Substitutions in an antibody Fv designed against a DUF2712 domain-containing protein

The target was a DUF2712 domain-containing protein from Bifidobacterium mongoliense.

Target sequence: MYAWSNTYRTPPRAKQDRSSSYVKLNAKSNGGSIWAWIETPSSTNVGTAVVNVGVGQQRFITQNVYENGYRQALLGVSDANSDLAAAKVSGVWSSDSV

Starting Fv, numbered sequentially along each chain: VH: DVKLQESGGGLVQPGGSLKLSCAASGFTISSYDMSWVRQTPEKRLEWVAYISSSRGSTYYPDTVKGRFTISRDNAKNTLYLQMNSLKEDTAMYYCARDSPRPQLPRLMDVWGAGTTVTVSS VL: DIQMTQSPSSLSASLGGKVTITCKASQDIHSNLAWYQHKPGKGPRLLIHYTSRLQPGIPSRFSGSGSGRDYSFSISNLEPEDIATYYCLQYYNNYTFGGGTKLEIK

Modelled complex:
Amino acid sequence: MYAWSNTYRTPPRAKQDRSSSYVKLNAKSNGGSIWAWIETPSSTNVGTAVVNVGVGQQRFITQNVYENGYRQALLGVSDANSDLAAAKVSGVWSSDSV
Amino acid sequence: DVKLQESGGGLVQPGGSLKLSCAASGFTISSYDMSWVRQTPEKRLEWVAYISSSRGSTYYPDTVKGRFTISRDNAKNTLYLQMNSLKEDTAMYYCARDSPRPQLPRLMDVWGAGTTVTVSS
Amino acid sequence: DIQMTQSPSSLSASLGGKVTITCKASQDIHSNLAWYQHKPGKGPRLLIHYTSRLQPGIPSRFSGSGSGRDYSFSISNLEPEDIATYYCLQYYNNYTFGGGTKLEIK
């Protein structure tokens, strides 16, 4: 469970192939949805989709991390409600969707 | 050019009221999250109000909650701060615009030059 | 509320030198830390967000680092226009500024 009011970036994980990344939002204390996208530790220029994910939903996130020569990816998220107060959020993500 | 211009500051007695204005040019105020931040005489910066672009939700720190109200007039492209029951509120007041993109943090990236409010006994 | 302790409160340094300013948060802020420059008569200017990411147009002699509760900001090759007061800002939960650091060049 993570809490933040603005943006959050996960620790990096290995990116092992060209597959899309995956995110599922299990719970969000202020309801609504998040925006989710993919970065690398050194670059945001990886052609990432920016997807809206509601509570209980899951999405694939297309990006070019592996194609551009990077081998690590991280998930960026933000609160799509634009609420300033921190929201508690739980979910799962993976850099590769298999 | 993107600009913010505050006005309406001045001298006011304790317990009094004052309404600050912030005129925006070069962008549409209703499309951005907006904030008011003040600098105290001790040179501390304090956030005092926030209004969300998406739902108009408002947020305040406990120090001003119930006394200050942020609002906007989309037709005039102007942000307001209504300040009531003034007490230890002497400061330079700035309005600020947040970043518009989901991937950028909601951080105040455009600021005005400020307007001074003095609360004197 | 998250408290931010910024050190030092003032600095004096020579042109061409390097200075370092620190901020400590009362809890983990997950790198949600920004640095602002404030000059008299102007609104604050955002320099760095997310600990180390420079805003467009900000020279690379400005840098930031840190994680968890502990964060640092440095200016190398100091220039006269760097005379200002610098503030950290946590934006993990609401907004909290550090107390500020006044930089003078001698």

All structures and effects on binding described here came from computational prediction, and none was measured in a laboratory.

Step 1 changed light Tyr50 to Trp in CDR-L2. Per the model, this probably enhanced recognition of the target relative to the starting design. Tyrosine had rested against target Arg9 alone, whereas tryptophan covered target Thr7, Tyr8 and Arg9. The broader ring's coverage of this strand may have outweighed the loss of a hydrogen bond between heavy Tyr59 and target Asp83. The variant became the current lead.

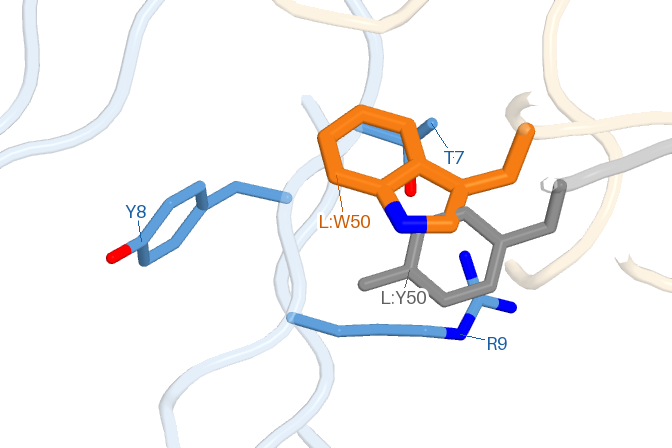
Light Tyr50 to Trp beside target Thr7, Tyr8 and Arg9, with the old side chain gray, the new one orange and target residues blue. Dashes in these pictures mark polar contacts in a single prediction; the text goes by what most predictions agree on, which may be fewer bonds.

Step 2 substituted light Asn94 to Leu in CDR-L3, and the predicted effect on binding was strongly unfavorable. Asn94 had shared a backbone-to-backbone hydrogen bond with target Leu84, and the variant could not be placed reliably on the target. Leucine has the same backbone groups, so that contact did not explain the result. The current lead was kept.

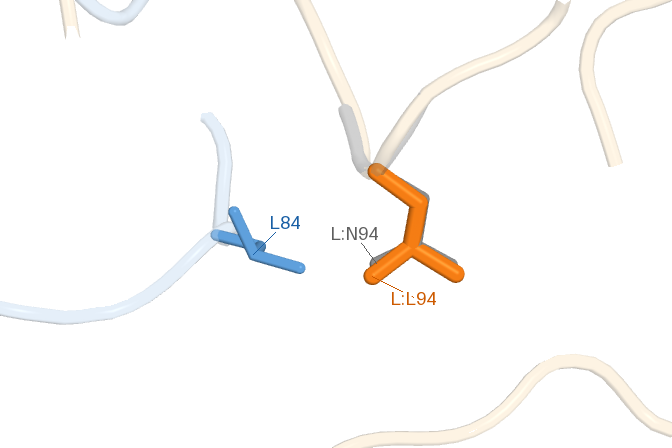
Light Asn94 to Leu, overlaid on the earlier design's pose, with target Leu84.

Step 3 changed heavy Tyr50 to Trp in CDR-H2. Against the current lead, the computed binding outcome was a large loss. Tyrosine had lain against target Leu84, and no dependable binding mode emerged with tryptophan. The larger ring may have lacked room beside this target loop, and it was not retained.

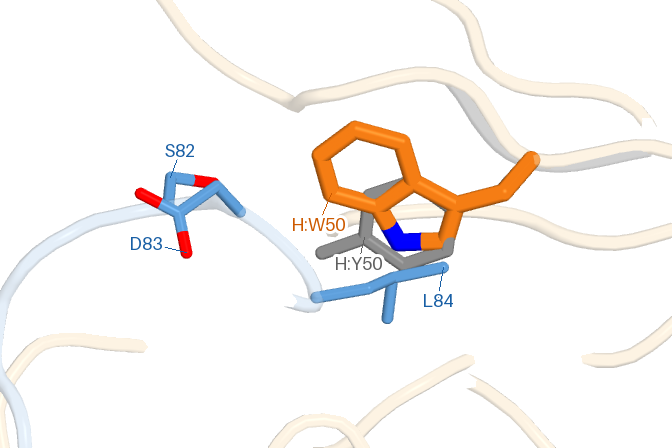
Heavy Tyr50 to Trp, overlaid on the earlier design's pose, with target Ser82, Asp83 and Leu84.

Step 4, heavy Gln103 to Pro in CDR-H3, probably impaired recognition severely, according to the model. Glutamine had leaned on target Trp37, while the proline variant had no well-defined position on the target and was discarded. Proline both shortens the side chain's reach and restricts the backbone, and either change could have unsettled the loop.

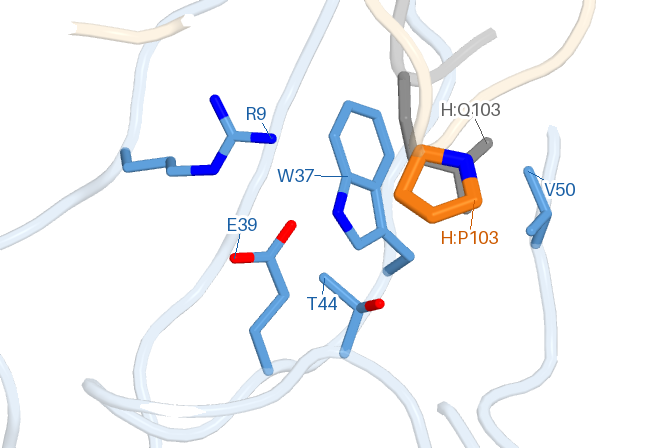
Heavy Gln103 to Pro with target Arg9, Trp37, Glu39 and Val50.

Step 5 combined heavy Arg106 to His in CDR-H3 with light His30 to Ile in CDR-L1. The expected effect on binding was unfavorable, and neither was kept. Heavy His106 preserved arginine's contacts with target Asn6 and Leu84 and its hydrogen bond to the Asp83 backbone, but lost the one to the Asn81 backbone. Light Ile30 kept contact with target Trp4 and added Tyr8, while light Tyr91 left target Asn6. Histidine's shorter reach was a plausible cause, although the two substitutions were not tested apart.

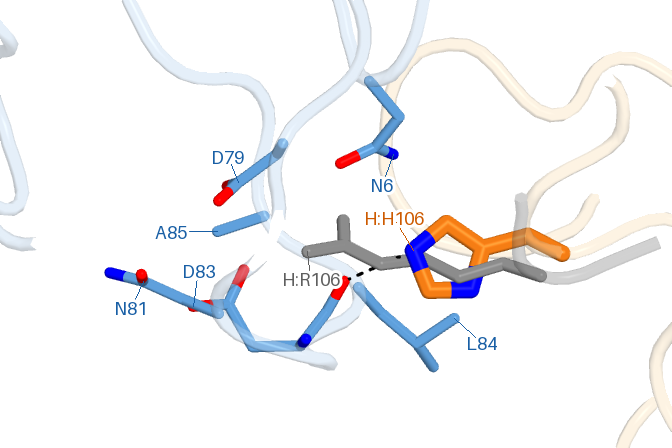
Heavy Arg106 to His with target Asn6, Asn81, Asp83 and Leu84.

For step 6, heavy Pro105 to His in CDR-H3, the modelled binding outcome was a large loss, leaving the current lead in place. Proline had sat against target Thr7 and Ser78. Histidine instead met target Asn6, Ser78 and Asp79 and hydrogen-bonded to the Asp79 backbone. Light Arg53 and Tyr92 also gained contacts, so the interactions alone did not account for the loss. A bulky polar ring may have been costly to accommodate here.

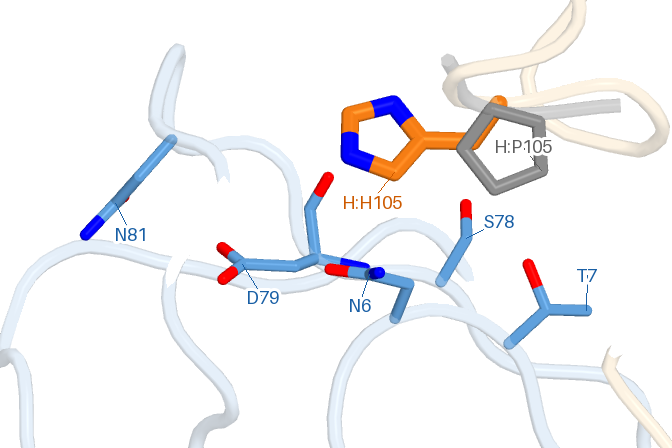
Heavy Pro105 to His with target Asn6, Thr7, Ser78 and Asp79.

Step 7 paired heavy Arg106 to Gly with light Asn94 to Tyr. Per the model, the pair probably weakened recognition greatly, and it was set aside. No reliable complex was obtained. Glycine removed the side chain that had touched target Asn6 and Leu84 and bonded to the Asn81 and Asp83 backbones, while tyrosine added bulk beside the light-chain backbone bond to target Leu84. Either could have been responsible.

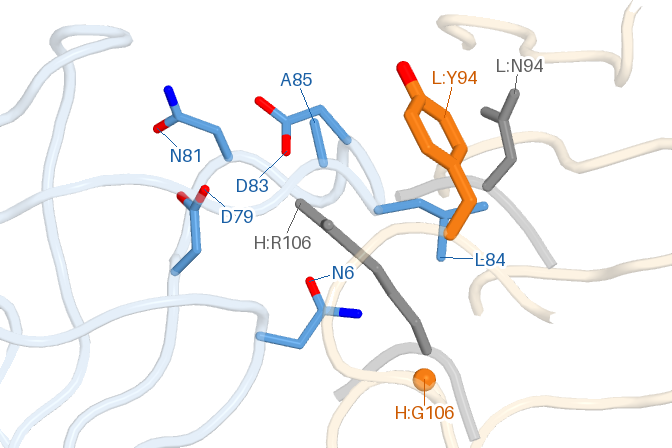
Heavy Arg106 to Gly and light Asn94 to Tyr with target Asn6, Asn81, Asp83 and Leu84.

Step 8 introduced heavy Pro105 to Ala together with the reversion light Trp50 to Tyr. The predicted effect on binding was favorable, and both entered the current lead. Alanine only grazed target Ser78, where proline had pressed on Thr7 and Ser78. Light Tyr50 now spanned target Thr7 through Arg9, as tryptophan had, and also hydrogen-bonded to the Arg9 backbone. Heavy Ser52 reached target Ser82, and the heavy Gln103 backbone bonded to target Arg9. Because this variant differed from the start only by heavy Ala105, its advantage over the start could be assigned to that residue. A smaller, less constrained residue may have let the surrounding loops settle more closely.

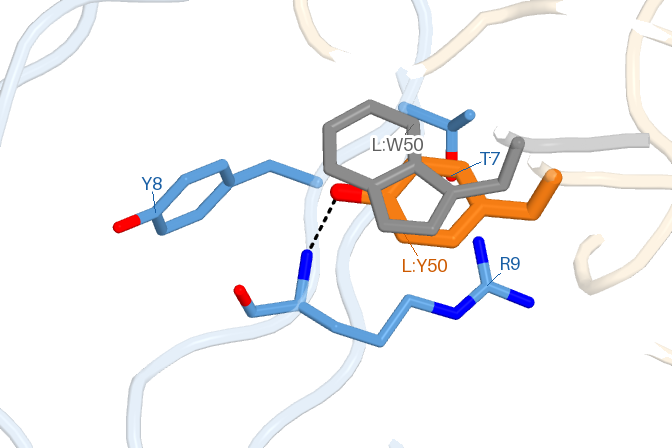
Light Trp50 to Tyr with target Thr7, Tyr8 and Arg9.

Step 9 changed light Asn93 to Tyr in CDR-L3. Compared with the current lead, the computed binding outcome was a large loss, and the variant was dropped. Asparagine had lightly brushed target Leu84, Ala85 and Ala86, whereas tyrosine bonded through its backbone to target Ser5. Light Tyr50 lost its contacts with target Thr7 and Tyr8 and its bond to Arg9, suggesting that the added bulk shifted the light chain.

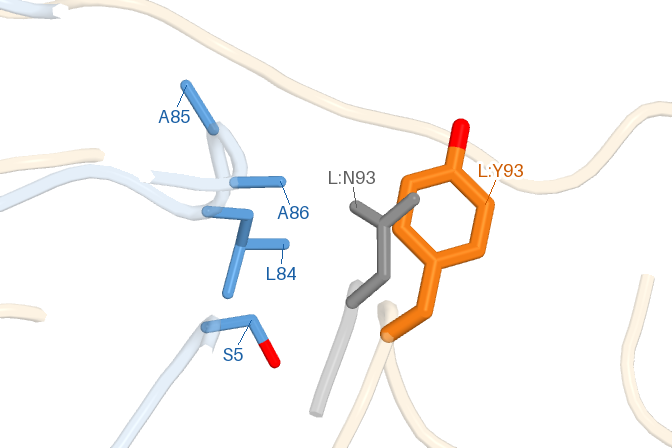
Light Asn93 to Tyr with target Ser5, Leu84, Ala85 and Ala86.

Step 10 joined heavy Gln103 to Pro with light Asn94 to Pro. The model indicated that recognition was probably much impaired, and neither was adopted. In the current lead, heavy Gln103 engaged target Arg9 and Trp37, and the light Asn94 backbone bonded to target Leu84. The variant gave no trustworthy pose, possibly because proline constrained two loops whose backbones took part in the interface.

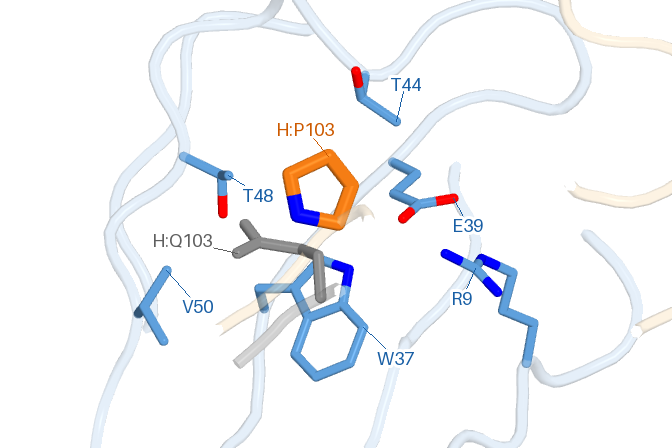
Heavy Gln103 to Pro with target Arg9, Trp37, Glu39 and Val50.

Step 11 comprised heavy Ser54 to Tyr in CDR-H2 and heavy Gln103 to Pro. Its expected effect on binding was strongly unfavorable, so the current lead stood. Serine had made only marginal contact with target Ser82, glutamine had engaged target Arg9 and Trp37, and the variant's placement was uncertain. Since the proline alone had produced a similar result in step 4, little could be concluded about the tyrosine.

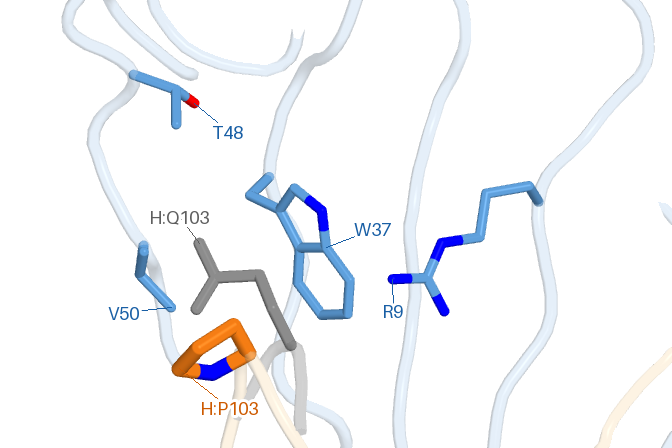
Heavy Gln103 to Pro, overlaid on the earlier design's pose, with target Arg9, Trp37, Thr48 and Val50.

For step 12, heavy Tyr59 to Ile in CDR-H2, the predicted binding outcome was a gain, and the variant became the current lead. Tyrosine had contacted target Asp83 and Leu84, while isoleucine contacted only Leu84. Heavy Arg106 gave up packing against target Asp83 but gained a hydrogen bond to the Ala85 backbone, and light His30 and Tyr91 reached target Ser5 and Thr7, respectively. A compact aliphatic side chain plausibly suited the leucine and left its neighbors room to adjust.

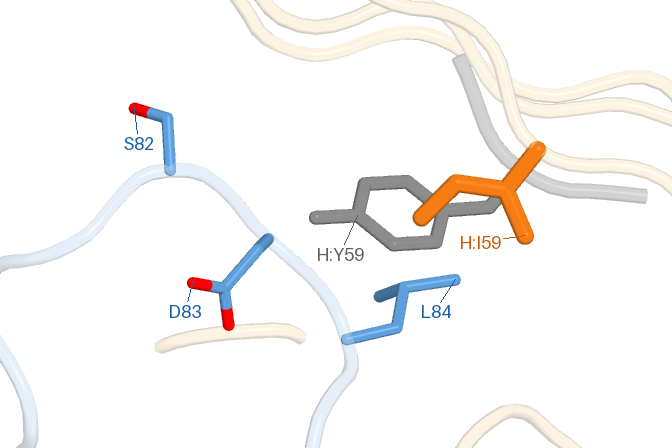
Heavy Tyr59 to Ile with target Ser82, Asp83 and Leu84.

Step 13 changed heavy Ile29 to Phe in CDR-H1 and light His30 to Gln. Per the model, this probably impaired recognition, and the pair was not carried forward. Neither residue at heavy position 29 contacted the target consistently. Light His30 had rested on target Ser5, whereas glutamine only skimmed Ser5 and Thr7. Heavy Tyr50 also lost its bond to the target Asp83 backbone, and heavy Ser52 and light Tyr92 lost packing. The looser light-chain contact could not be distinguished from an indirect effect of phenylalanine as the cause.

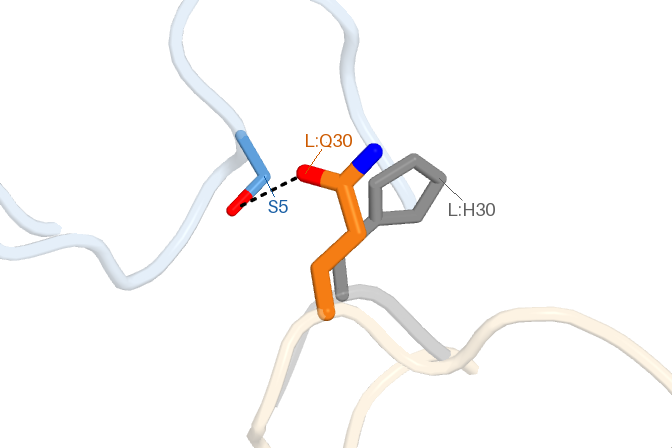
Light His30 to Gln with target Ser5.

Step 14 applied light Asn94 to Leu to the current lead, with a computed effect that was roughly neutral for binding. Leucine preserved the backbone hydrogen bond with target Leu84, and the lead was not replaced. The same substitution had fared far worse in step 2, so tolerance here apparently depended on the rest of the Fv, which now differed at heavy positions 59 and 105 and light position 50.

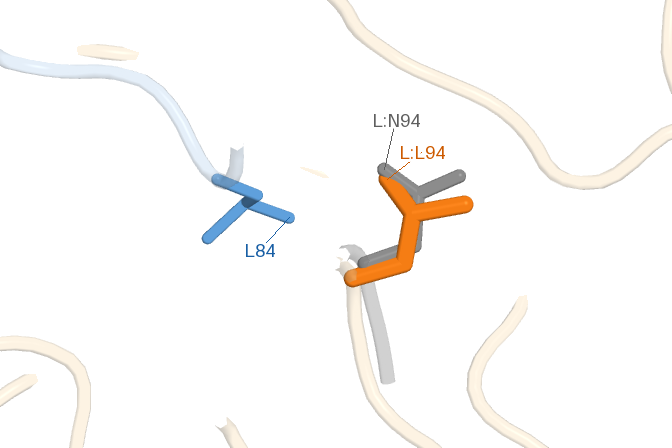
Light Asn94 to Leu with target Leu84.

Step 15 changed heavy Ala105 to Leu. Relative to the current lead, the modelled binding outcome was a loss, and alanine stayed. Leucine sat firmly against target Ser78 and Asp79, which alanine had scarcely reached, but heavy Tyr50 and Ser52 lost their hold on target Asp83 and Ser82. As with histidine earlier, more local contact did not help, perhaps because bulk here displaced other parts of the interface.

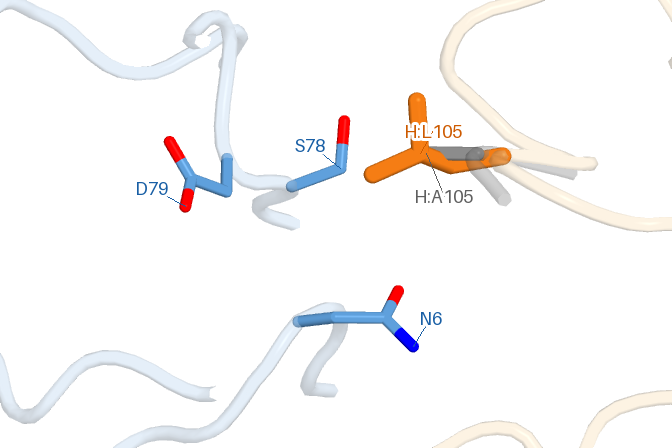
Heavy Ala105 to Leu with target Asn6, Ser78 and Asp79.

Step 16, light Asn93 to Leu, probably reduced recognition sharply, according to the model, and was rejected. Asparagine had nestled against target Ala86, while leucine made only glancing contact with Leu84 and Ala86. Heavy Arg106 gained a hydrogen bond to target Asn6 but lost its salt bridge with Asp79 and its bond to the Ala85 backbone. Together with the tyrosine result, this suggested a preference for a small polar side chain.

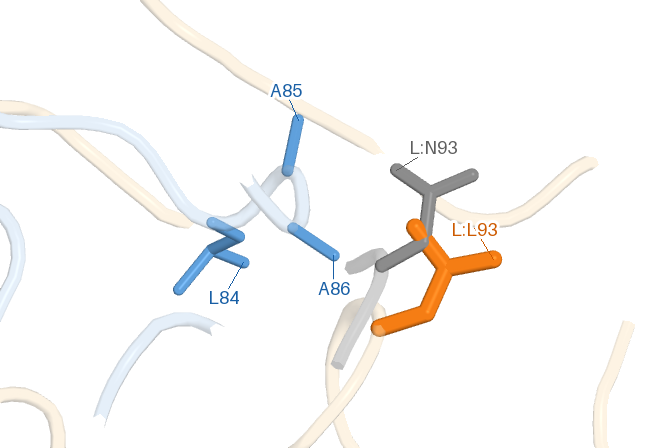
Light Asn93 to Leu with target Leu84, Ala85 and Ala86.

Step 17 made heavy Gln103 to Pro alone in the current lead. The predicted effect on binding was strongly unfavorable, and glutamine was retained. Its packing on target Trp37 and backbone bond to Arg9 gave way to faint contacts with Arg9, Trp37 and Glu39. Despite some new contacts elsewhere, heavy Tyr50 and Ser52 also disengaged from target Asp83 and Ser82, consistent with an altered CDR-H3 changing how the heavy chain sat.

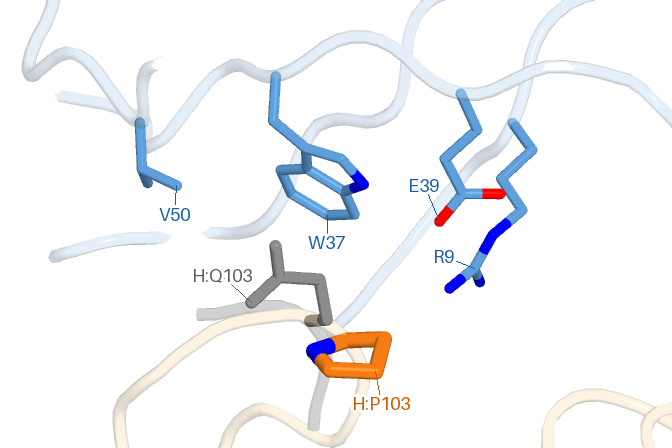
Heavy Gln103 to Pro with target Arg9, Trp37, Glu39 and Val50.

The best design overall was that of step 12. It differed from the start by heavy Tyr59 to Ile and heavy Pro105 to Ala, had a confidently modelled interface, and was predicted to bind far better.

Final Fv: VH: DVKLQESGGGLVQPGGSLKLSCAASGFTISSYDMSWVRQTPEKRLEWVAYISSSRGSTIYPDTVKGRFTISRDNAKNTLYLQMNSLKEDTAMYYCARDSPRPQLARLMDVWGAGTTVTVSS VL: DIQMTQSPSSLSASLGGKVTITCKASQDIHSNLAWYQHKPGKGPRLLIHYTSRLQPGIPSRFSGSGSGRDYSFSISNLEPEDIATYYCLQYYNNYTFGGGTKLEIK

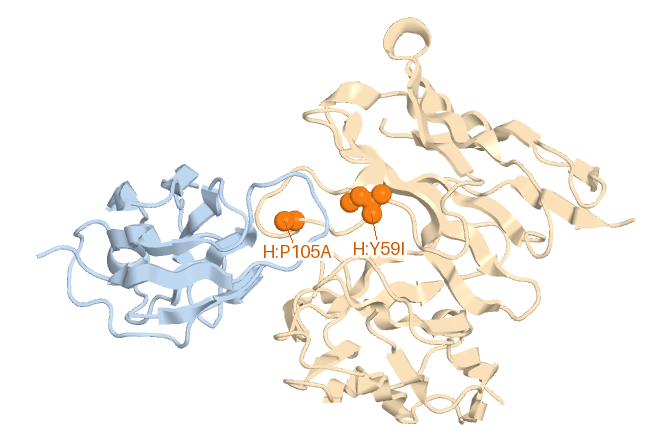
The whole final complex, with the target pale blue, the binder pale orange and the side chains that differ from the start as orange spheres.

The predictions favored a binder that surrounded target Leu84 with hydrophobic side chains: heavy Trp47, Tyr50 and a compact Ile59, together with light Tyr95. The acidic residues nearby, target Asp79 and Asp83, were matched by the long, positively charged heavy Arg106, which also bonded to the loop's backbone. Along target Thr7 through Arg9, an aromatic residue at light position 50 supplied packing, and light Arg53 paired with target Glu39. Heavy Pro102 covered target Trp35 and Val50, while heavy Gln103 reached target Trp37 and Arg9.

The predictions also favored a small residue at heavy position 105 and a small polar one at light position 93. They disfavored bulk at either site, proline at heavy position 103 and tryptophan at heavy position 50. Replacements of heavy Arg106 and light His30 fared poorly, but were seen only alongside other substitutions. Light position 94 contacted the target through its backbone and tolerated leucine in only one background, which left asparagine as the safer choice.